Biochemist: This site on lysozyme mixes exposed leucines and a tryptophan with arginines, histidines and asparagines. How does a minibinder cover the greasy parts while satisfying the polar groups beside them?

The target sequence is MMNDPILLAADLCRRSEGLRLRPYVCPAGYWTIGYGSRFLANGAAVTASTAPITAEYANALLQGTLAKLLPQILRLVRVPLTSGQQAALLDFTYNLGLPALAGSTLLKLLNAGQGNAARNQLLLWNHMHRNGQLITVAGLTLRRRAEWQLWAS

The starting binder, 67 residues long, is MAGYNPDMEELSAEDLKKDLEDLKEFLSEIISNGKYGGMTDENVKSLEKFIAKVEKYYEKTKKKEEQ

Backbone model:
């Protein structure tokens, strides 16, 4: 139970996303609820008129999303992963998207058996585009560091 | 769009300098307090080598911007 990658990732995700029981617009411009969820359990997109949810529903929604994401990550990775590595990649992919992982140098290094080099790649994913330029975002830096640490747990 | 590709060619020298300072701070924290969380000498050495690579790229980029 303590080594369940979904539970490990959910813990980090909850700390990083925070909890909002009513719809809000995330920095990327999407309607969001709970711990960063864009879709409800039934698959419906969050909108301004989405009803408030409970903390228990938000947590179940997060864990359900991570459970669906894990096999998609595992299909991209061609090497065995520890629970910590799976959890780190779950949080990374939840935050940044599966296409980001699929196209990453991180994945290429990991699949080449260079796990320590792949782990360090996490630390570079702390930028976003703003006015045509990449800027460093402190919240992303802290999240990538937490994933880096989780990787070895 | 939200995803960042770690192609350091997209980063300015100023951005690389900030990344480098952040990485060195992180390494210092890990060395000082990192015995919990699976820190090994190999992992510390790997991060040190990574930081050295970023530093070399920063110096190259800084020189290019200064002409």
């Amino acid at each position: 139970m303590m080594n369940d990658p979904i539970l490990l990732a959910a813990d980090l995700c909850r700390r990083s996303e925070g909890l909002r029981l009513r719809p809000y617009v995330c920095p990327a411009g999407y309607w969001t609820i709970g711990y960063g969820s864009r879709f409800l359990a039934n698959g419906a997109a969050v909108t301004a008129s989405t009803a408030p949810i409970t903390a228990e529903y938000a947590n179940a929604l997060l864990q359900g999303t991570l459970a669906k994401l894990l096999p998609q990550i595992l299909r991209l990775v061609r090497v065995p992963l520890t629970s910590g590595q799976q959890a780190a990649l779950l949080d990374f992919t939840y935050n940044l998207g599966l296409p980001a992982l699929a196209g990453s140098t991180l994945l290429k290094l990991l699949n080449a058996g260079q796990g320590n080099a792949a782990r360090n790649q996490l630390l570079l994913w702390n930028h976003m585009h703003r006015n045509g330029q990449l800027i460093t975002v402190a919240g992303l830096t802290l999240r990538r560091r937490a994933e880096w640490q989780l990787w070895a747990s | 769009m939200a995803g960042y590709n770690p192609d350091m060619e997209e980063l300015s020298a100023e951005d690389l300098k900030k990344d480098l300072e952040d990485l060195k701070e992180f390494l210092s924290e890990i060395i000082s307090n990192g015995k919990y969380g699976g820190m090994t000498d190999e992992n510390v050495k790997s991060l040190e080598k990574f930081i050295a690579k970023v530093e070399k790229y920063y110096e190259k980029t800084k020189k290019k911007e200064e002409q």

Structural biologist: All the structures and outcomes here are computed predictions, and none is a measurement. Initially, the binder's first helix lays L23, F26 and I30 across target L123 and W148, while its D19 hydrogen-bonds to target H127 and T136. The second helix sets F50 against target N120 and L124. Each mutant is made from and compared with the reference, the best design so far.

Biochemist: Do M1Q, D22E and M39F together improve binding?

Structural biologist: No, the prediction is a regression. In the reference, binder M1 has no lasting contact, the backbone of D22 hydrogen-bonds to target R145, and M39 rests on target W148. The mutant cannot be placed reliably, so the responsible substitution is unclear.

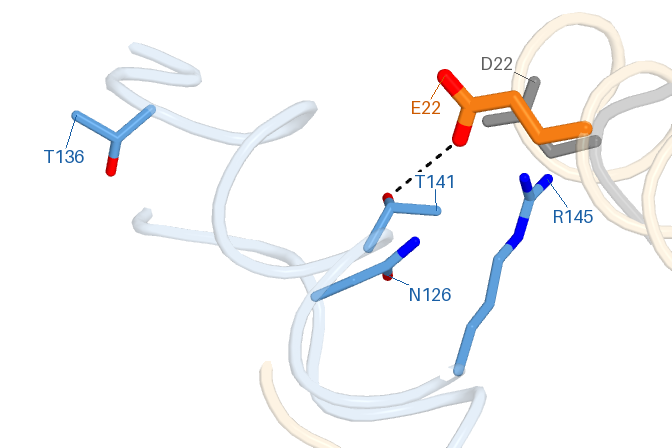
Binder D22E near target N126, T136, T141 and R145, with the old side chain gray, the new one orange and target residues blue. The close-ups each come from a single predicted structure, whose polar contacts are dashed; a bond that most other predictions lack is treated as absent in the text.

Biochemist: Does binding rise after F50L?

Structural biologist: No, predicted binding stays flat. Leucine covers target N120 and L124 as phenylalanine does, while binder L47 trades target W148 for N120. A smaller hydrophobic side chain apparently suffices, but F50 stays.

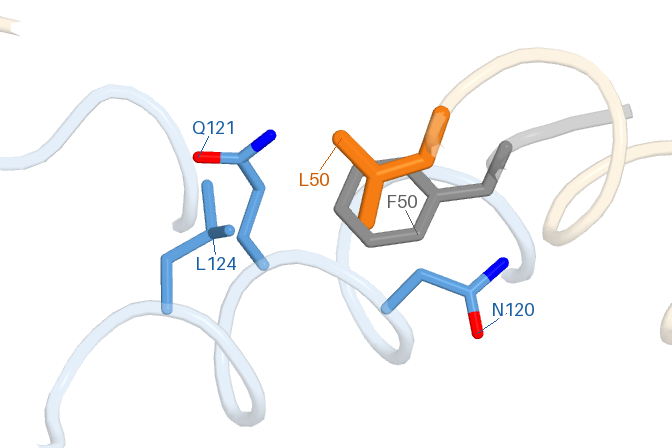
Binder F50L beside target N120, Q121 and L124.

Biochemist: How does the mutant with D15N, L23Q and F26M stack up against the reference?

Structural biologist: Far behind it in predicted binding. In the first helix, D15 only grazes target L134, but L23 and F26 both cover target L123, and F26 also meets R145 and W148. The mutant has no dependable pose. Adding a polar amide and removing a ring may spoil this hydrophobic patch.

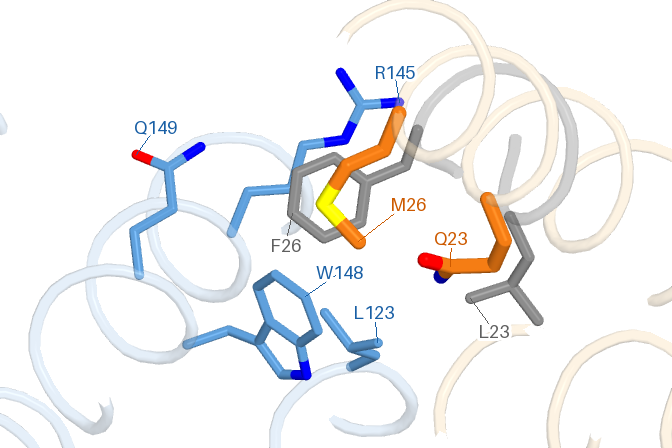
Binder F26M and L23Q with target L123, R145, W148 and Q149.

Biochemist: Is binding better after E10D, or not?

Structural biologist: Not better; it is predicted to be unchanged. Shortening this loop side chain loses its contact with target L134, while binder K18 picks up target T136. The original contact seems dispensable.

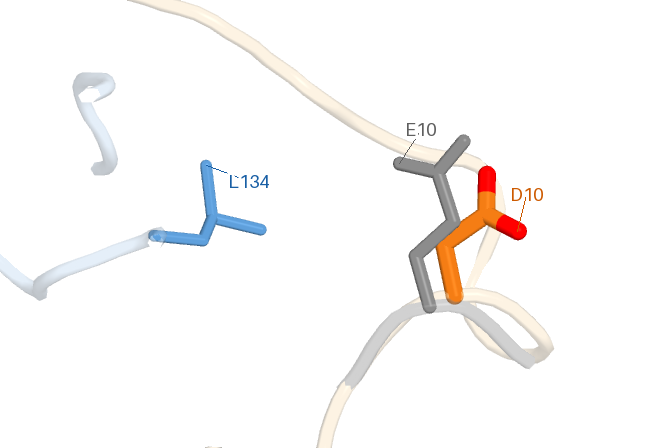
Binder E10D with target L134.

Biochemist: Could F50W give the binder a tighter hold?

Structural biologist: No, a far looser hold is predicted. Phenylalanine fits against target N120 and L124, whereas tryptophan leaves the binder without a credible placement. Since leucine is tolerated, the double ring is probably too bulky.

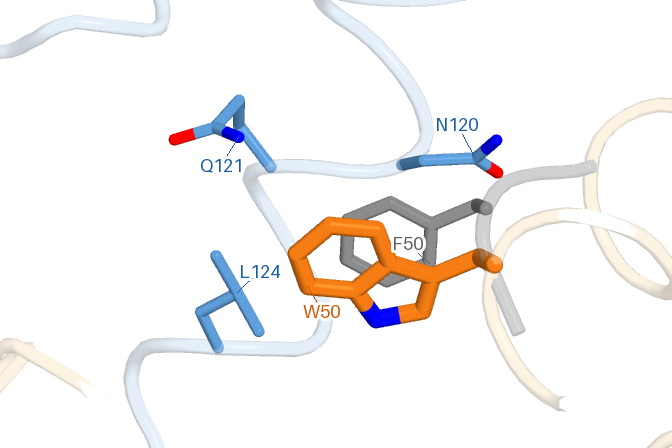
Binder F50W beside target N120, Q121 and L124.

Biochemist: Is N5V with L23D an improvement?

Structural biologist: No, a computed regression. Binder N5, in the N-terminal loop, brushes target W125, and L23 lies on target L123; the mutant's pose is uncertain. Burying a carboxylate against leucine would be costly, although the pair does not isolate that effect.

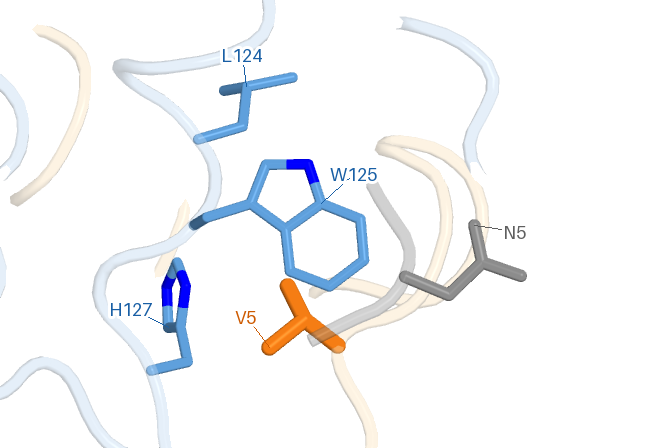
Binder N5V, with the mutant laid onto the earlier design's pose, near target L124, W125 and H127.

Biochemist: Does binding rise with G37D?

Structural biologist: No, it stays flat in the prediction. Neither residue at this loop position holds on to the target, so the charge probably stays in water. Neighbouring binder Y36 gains a contact with target Q149, without evident benefit.

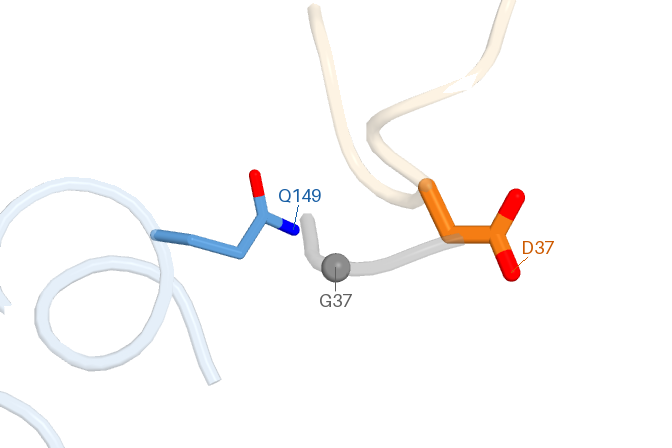
Binder G37D near target Q149.

Biochemist: How does E25Y with F26T compare with the reference?

Structural biologist: It is predicted to fall far behind. Binder E25 only skims target R145, whereas F26 spans target L123, R145 and W148. No trustworthy pose emerges. Small, polar threonine is unlikely to replace that ring, though E25Y may contribute too.

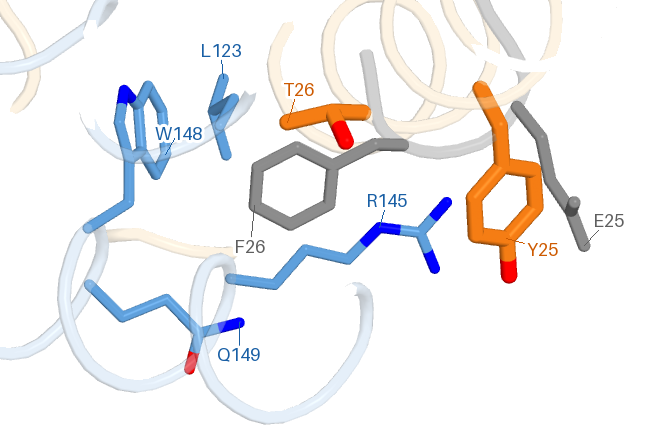
Binder F26T and E25Y with target L123, R145, W148 and Q149.

Biochemist: Is binding better after D22H?

Structural biologist: Better, yes, as modelled, and this becomes the reference. Aspartate offers only a backbone hydrogen bond to target R145. Histidine keeps it, adds hydrogen bonds to R145 and the backbone of target L123, and nestles against both and T141. A ring with polar nitrogens seems to suit this mixed surface.

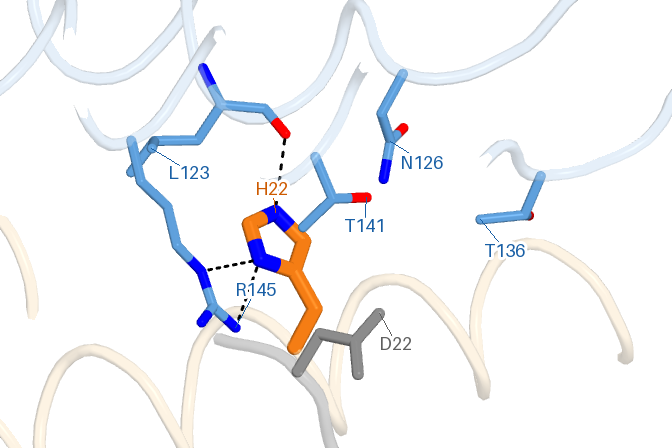
Binder D22H among target L123, N126, T136, T141 and R145.

Biochemist: Could E25R with F50H tighten the hold?

Structural biologist: No, the expected hold is far looser. In the reference, binder E25 now forms a salt bridge with target R145, and F50 covers target N120 and L124. The mutant cannot be positioned with confidence. Repulsion between arginines and a polar ring against leucine are both plausible causes.

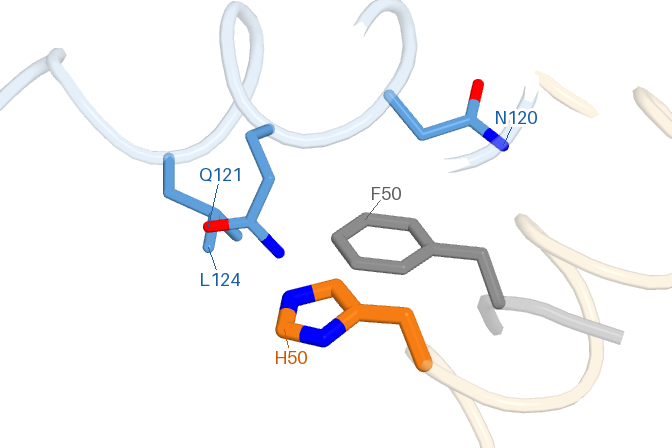
Binder F50H beside target N120, Q121 and L124.

Biochemist: Does P6G improve binding?

Structural biologist: Yes, a predicted improvement, and it is carried forward. Proline presses on target L124 and W125, while glycine only brushes them and Q121. However, binder Y4 gains a contact with target M128, so a more flexible backbone may let the loop settle better.

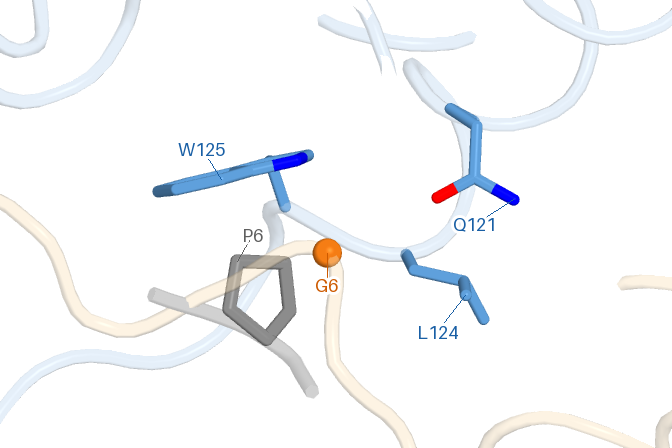
Binder P6G near target Q121, L124 and W125.

Biochemist: Does binding rise after Y4S, D19P and F26H?

Structural biologist: No, predicted binding falls steeply. The binder shifts: position 4 loses target M128, and position 26 loses target L123, R145 and W148. Position 19 gives up target L124 and hydrogen bonds to N126 and H127, touching target A41 instead. Proline may also distort the first helix, but the effects cannot be separated.

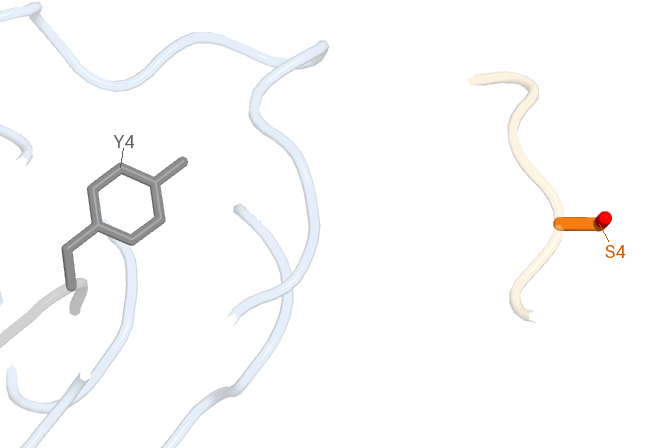
Binder Y4S, with the old binder laid onto the new pose and no target residue close enough to draw.

Biochemist: Where does N5V with H22L stand against the reference?

Structural biologist: Ahead of it in predicted binding, so both are kept. Binder N5 merely grazes target L124 and W125; V5 makes a backbone-to-backbone hydrogen bond with target H127 and leans on L134. Binder D7 and M8 also gain contacts, while L22 retains only the backbone bond to target R145. Valine's preference for extended backbones may help, though neither substitution is tested alone.

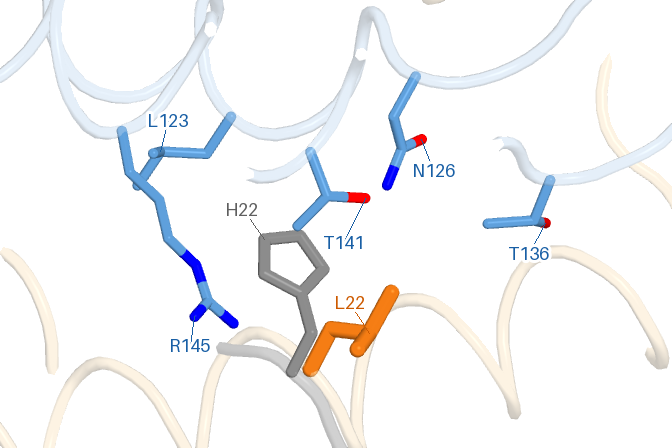
Binder H22L among target L123, N126, T136, T141 and R145.

Biochemist: Could Y4T, L22Y and G37N give a tighter hold?

Structural biologist: No, a much looser one is computed. Binder Y4 now sits against target L96, M128 and L140, and threonine reaches only L96. Binder Y22 gains target L123 and T141, and N37 meets target Q149, but the salt bridge from binder E25 to target R145 disappears. Losing the ring at 4 or crowding at 22 could outweigh the gains.

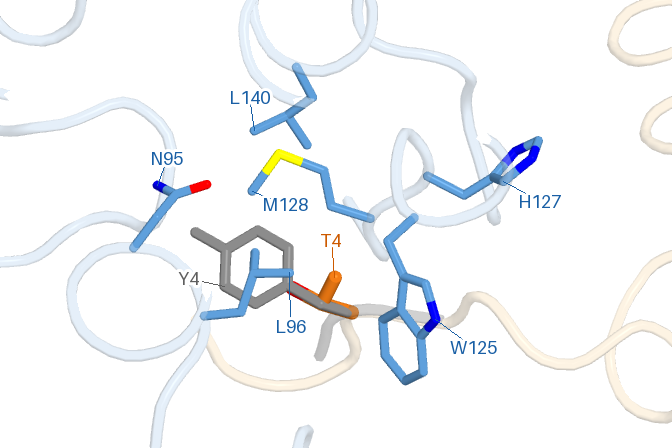
Binder Y4T with target N95, L96, W125, H127, M128 and L140.

Biochemist: Is binding better with M1S, G3L and D7N, or not?

Structural biologist: Better, yes, by prediction, and all three enter the reference. Binder S1 skims target H129, while L3 keeps glycine's backbone pairing with H129 and adds packing against it. N7 preserves aspartate's hydrogen bonds to target T105, adds one to the backbone of target G103, and touches W125. An amide can donate to a carbonyl where a carboxylate cannot, which may explain part of the gain.

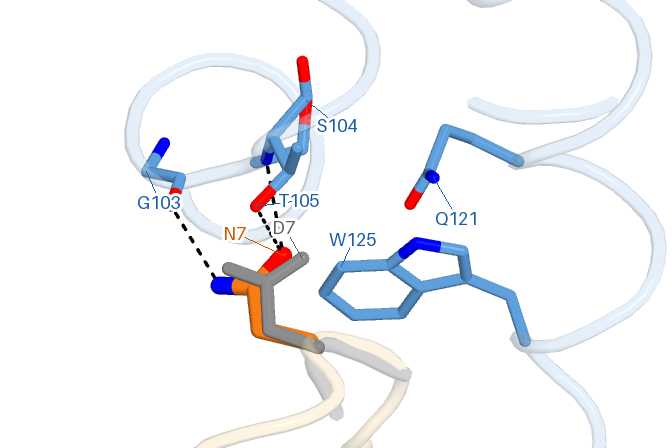
Binder D7N among target G103, S104, T105, Q121 and W125.

Biochemist: Do D15P, D19E and E48K amount to an improvement?

Structural biologist: No, modelled binding is neither better nor worse. Binder P15 rests on target L134, which aspartate only brushes. E19 stays on target L124 but moves its hydrogen bond from H127 to N126, and position 48 stays clear of the target. Small gains and losses may cancel.

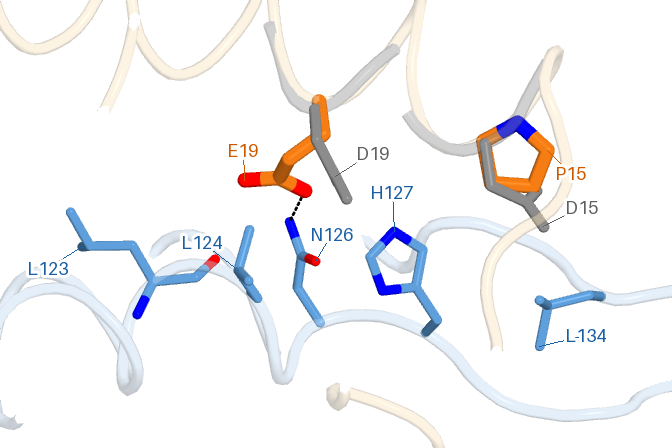
Binder D19E and D15P with target L123, L124, N126, H127 and L134.

Biochemist: Does A52K make binding rise?

Structural biologist: No, it is predicted to stay flat. Neither alanine nor lysine at this second-helix position makes a lasting target contact, which probably explains the indifference.

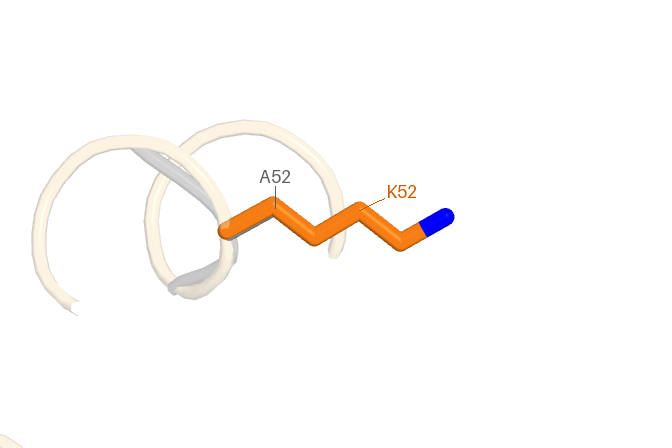
Binder A52K, with no target residue near enough to draw.

Biochemist: How does D15N with D19K stack up?

Structural biologist: Far behind the reference in the prediction. The binder shifts, and position 15 loses its light touch on the target. K19 abandons target L124 and H127 for G103, and binder V5 loses its backbone pairing with target H127. Charge reversal at 19 is the likelier cause, though it is not isolated.

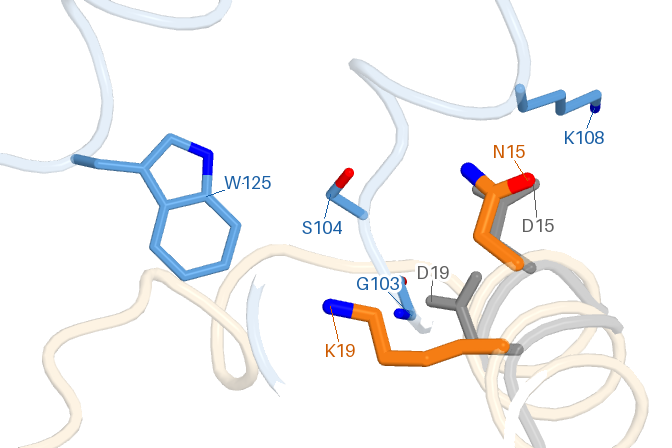
Binder D19K and D15N, with the old binder laid onto the new pose, near target G103, S104, K108 and W125.

Biochemist: Which design comes out best overall?

Structural biologist: The one carrying M1S, G3L, N5V, P6G, D7N and D22L, the last reached by way of histidine. It is predicted to bind far better than the start, with a confidently modelled interface.

Its sequence is SALYVGNMEELSAEDLKKDLELLKEFLSEIISNGKYGGMTDENVKSLEKFIAKVEKYYEKTKKKEEQ

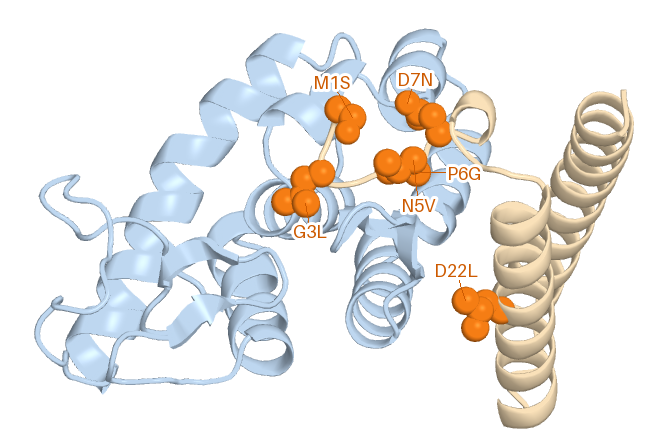
The whole final complex, with the target pale blue, the binder pale orange and side chains that differ from the start as orange spheres.

Biochemist: So what does this target want from a binder?

Structural biologist: The predictions favor hydrophobic helix faces, with binder L23, F26 and I30 over target L123 and W148, and phenylalanine or leucine at 50 against target L124. Around these, they favor an acidic side chain at 19 near target N126 and H127, and binder E25 and E29 pair with target R145. At 22, histidine beats aspartate, and leucine serves when accompanied by V5.

They also favor an N-terminal loop whose backbone, at L3 and V5, pairs with target H129 and H127. That loop carries an aromatic Y4 against target L96, M128 and L140, a flexible glycine at 6, and an amide at 7 for target G103 and T105.

They argue against tryptophan at 50. Less certainly, because those substitutions come in groups, they disfavor polar residues at 23, replacing F26, shrinking Y4, proline or lysine at 19, arginine at 25 and histidine at 50.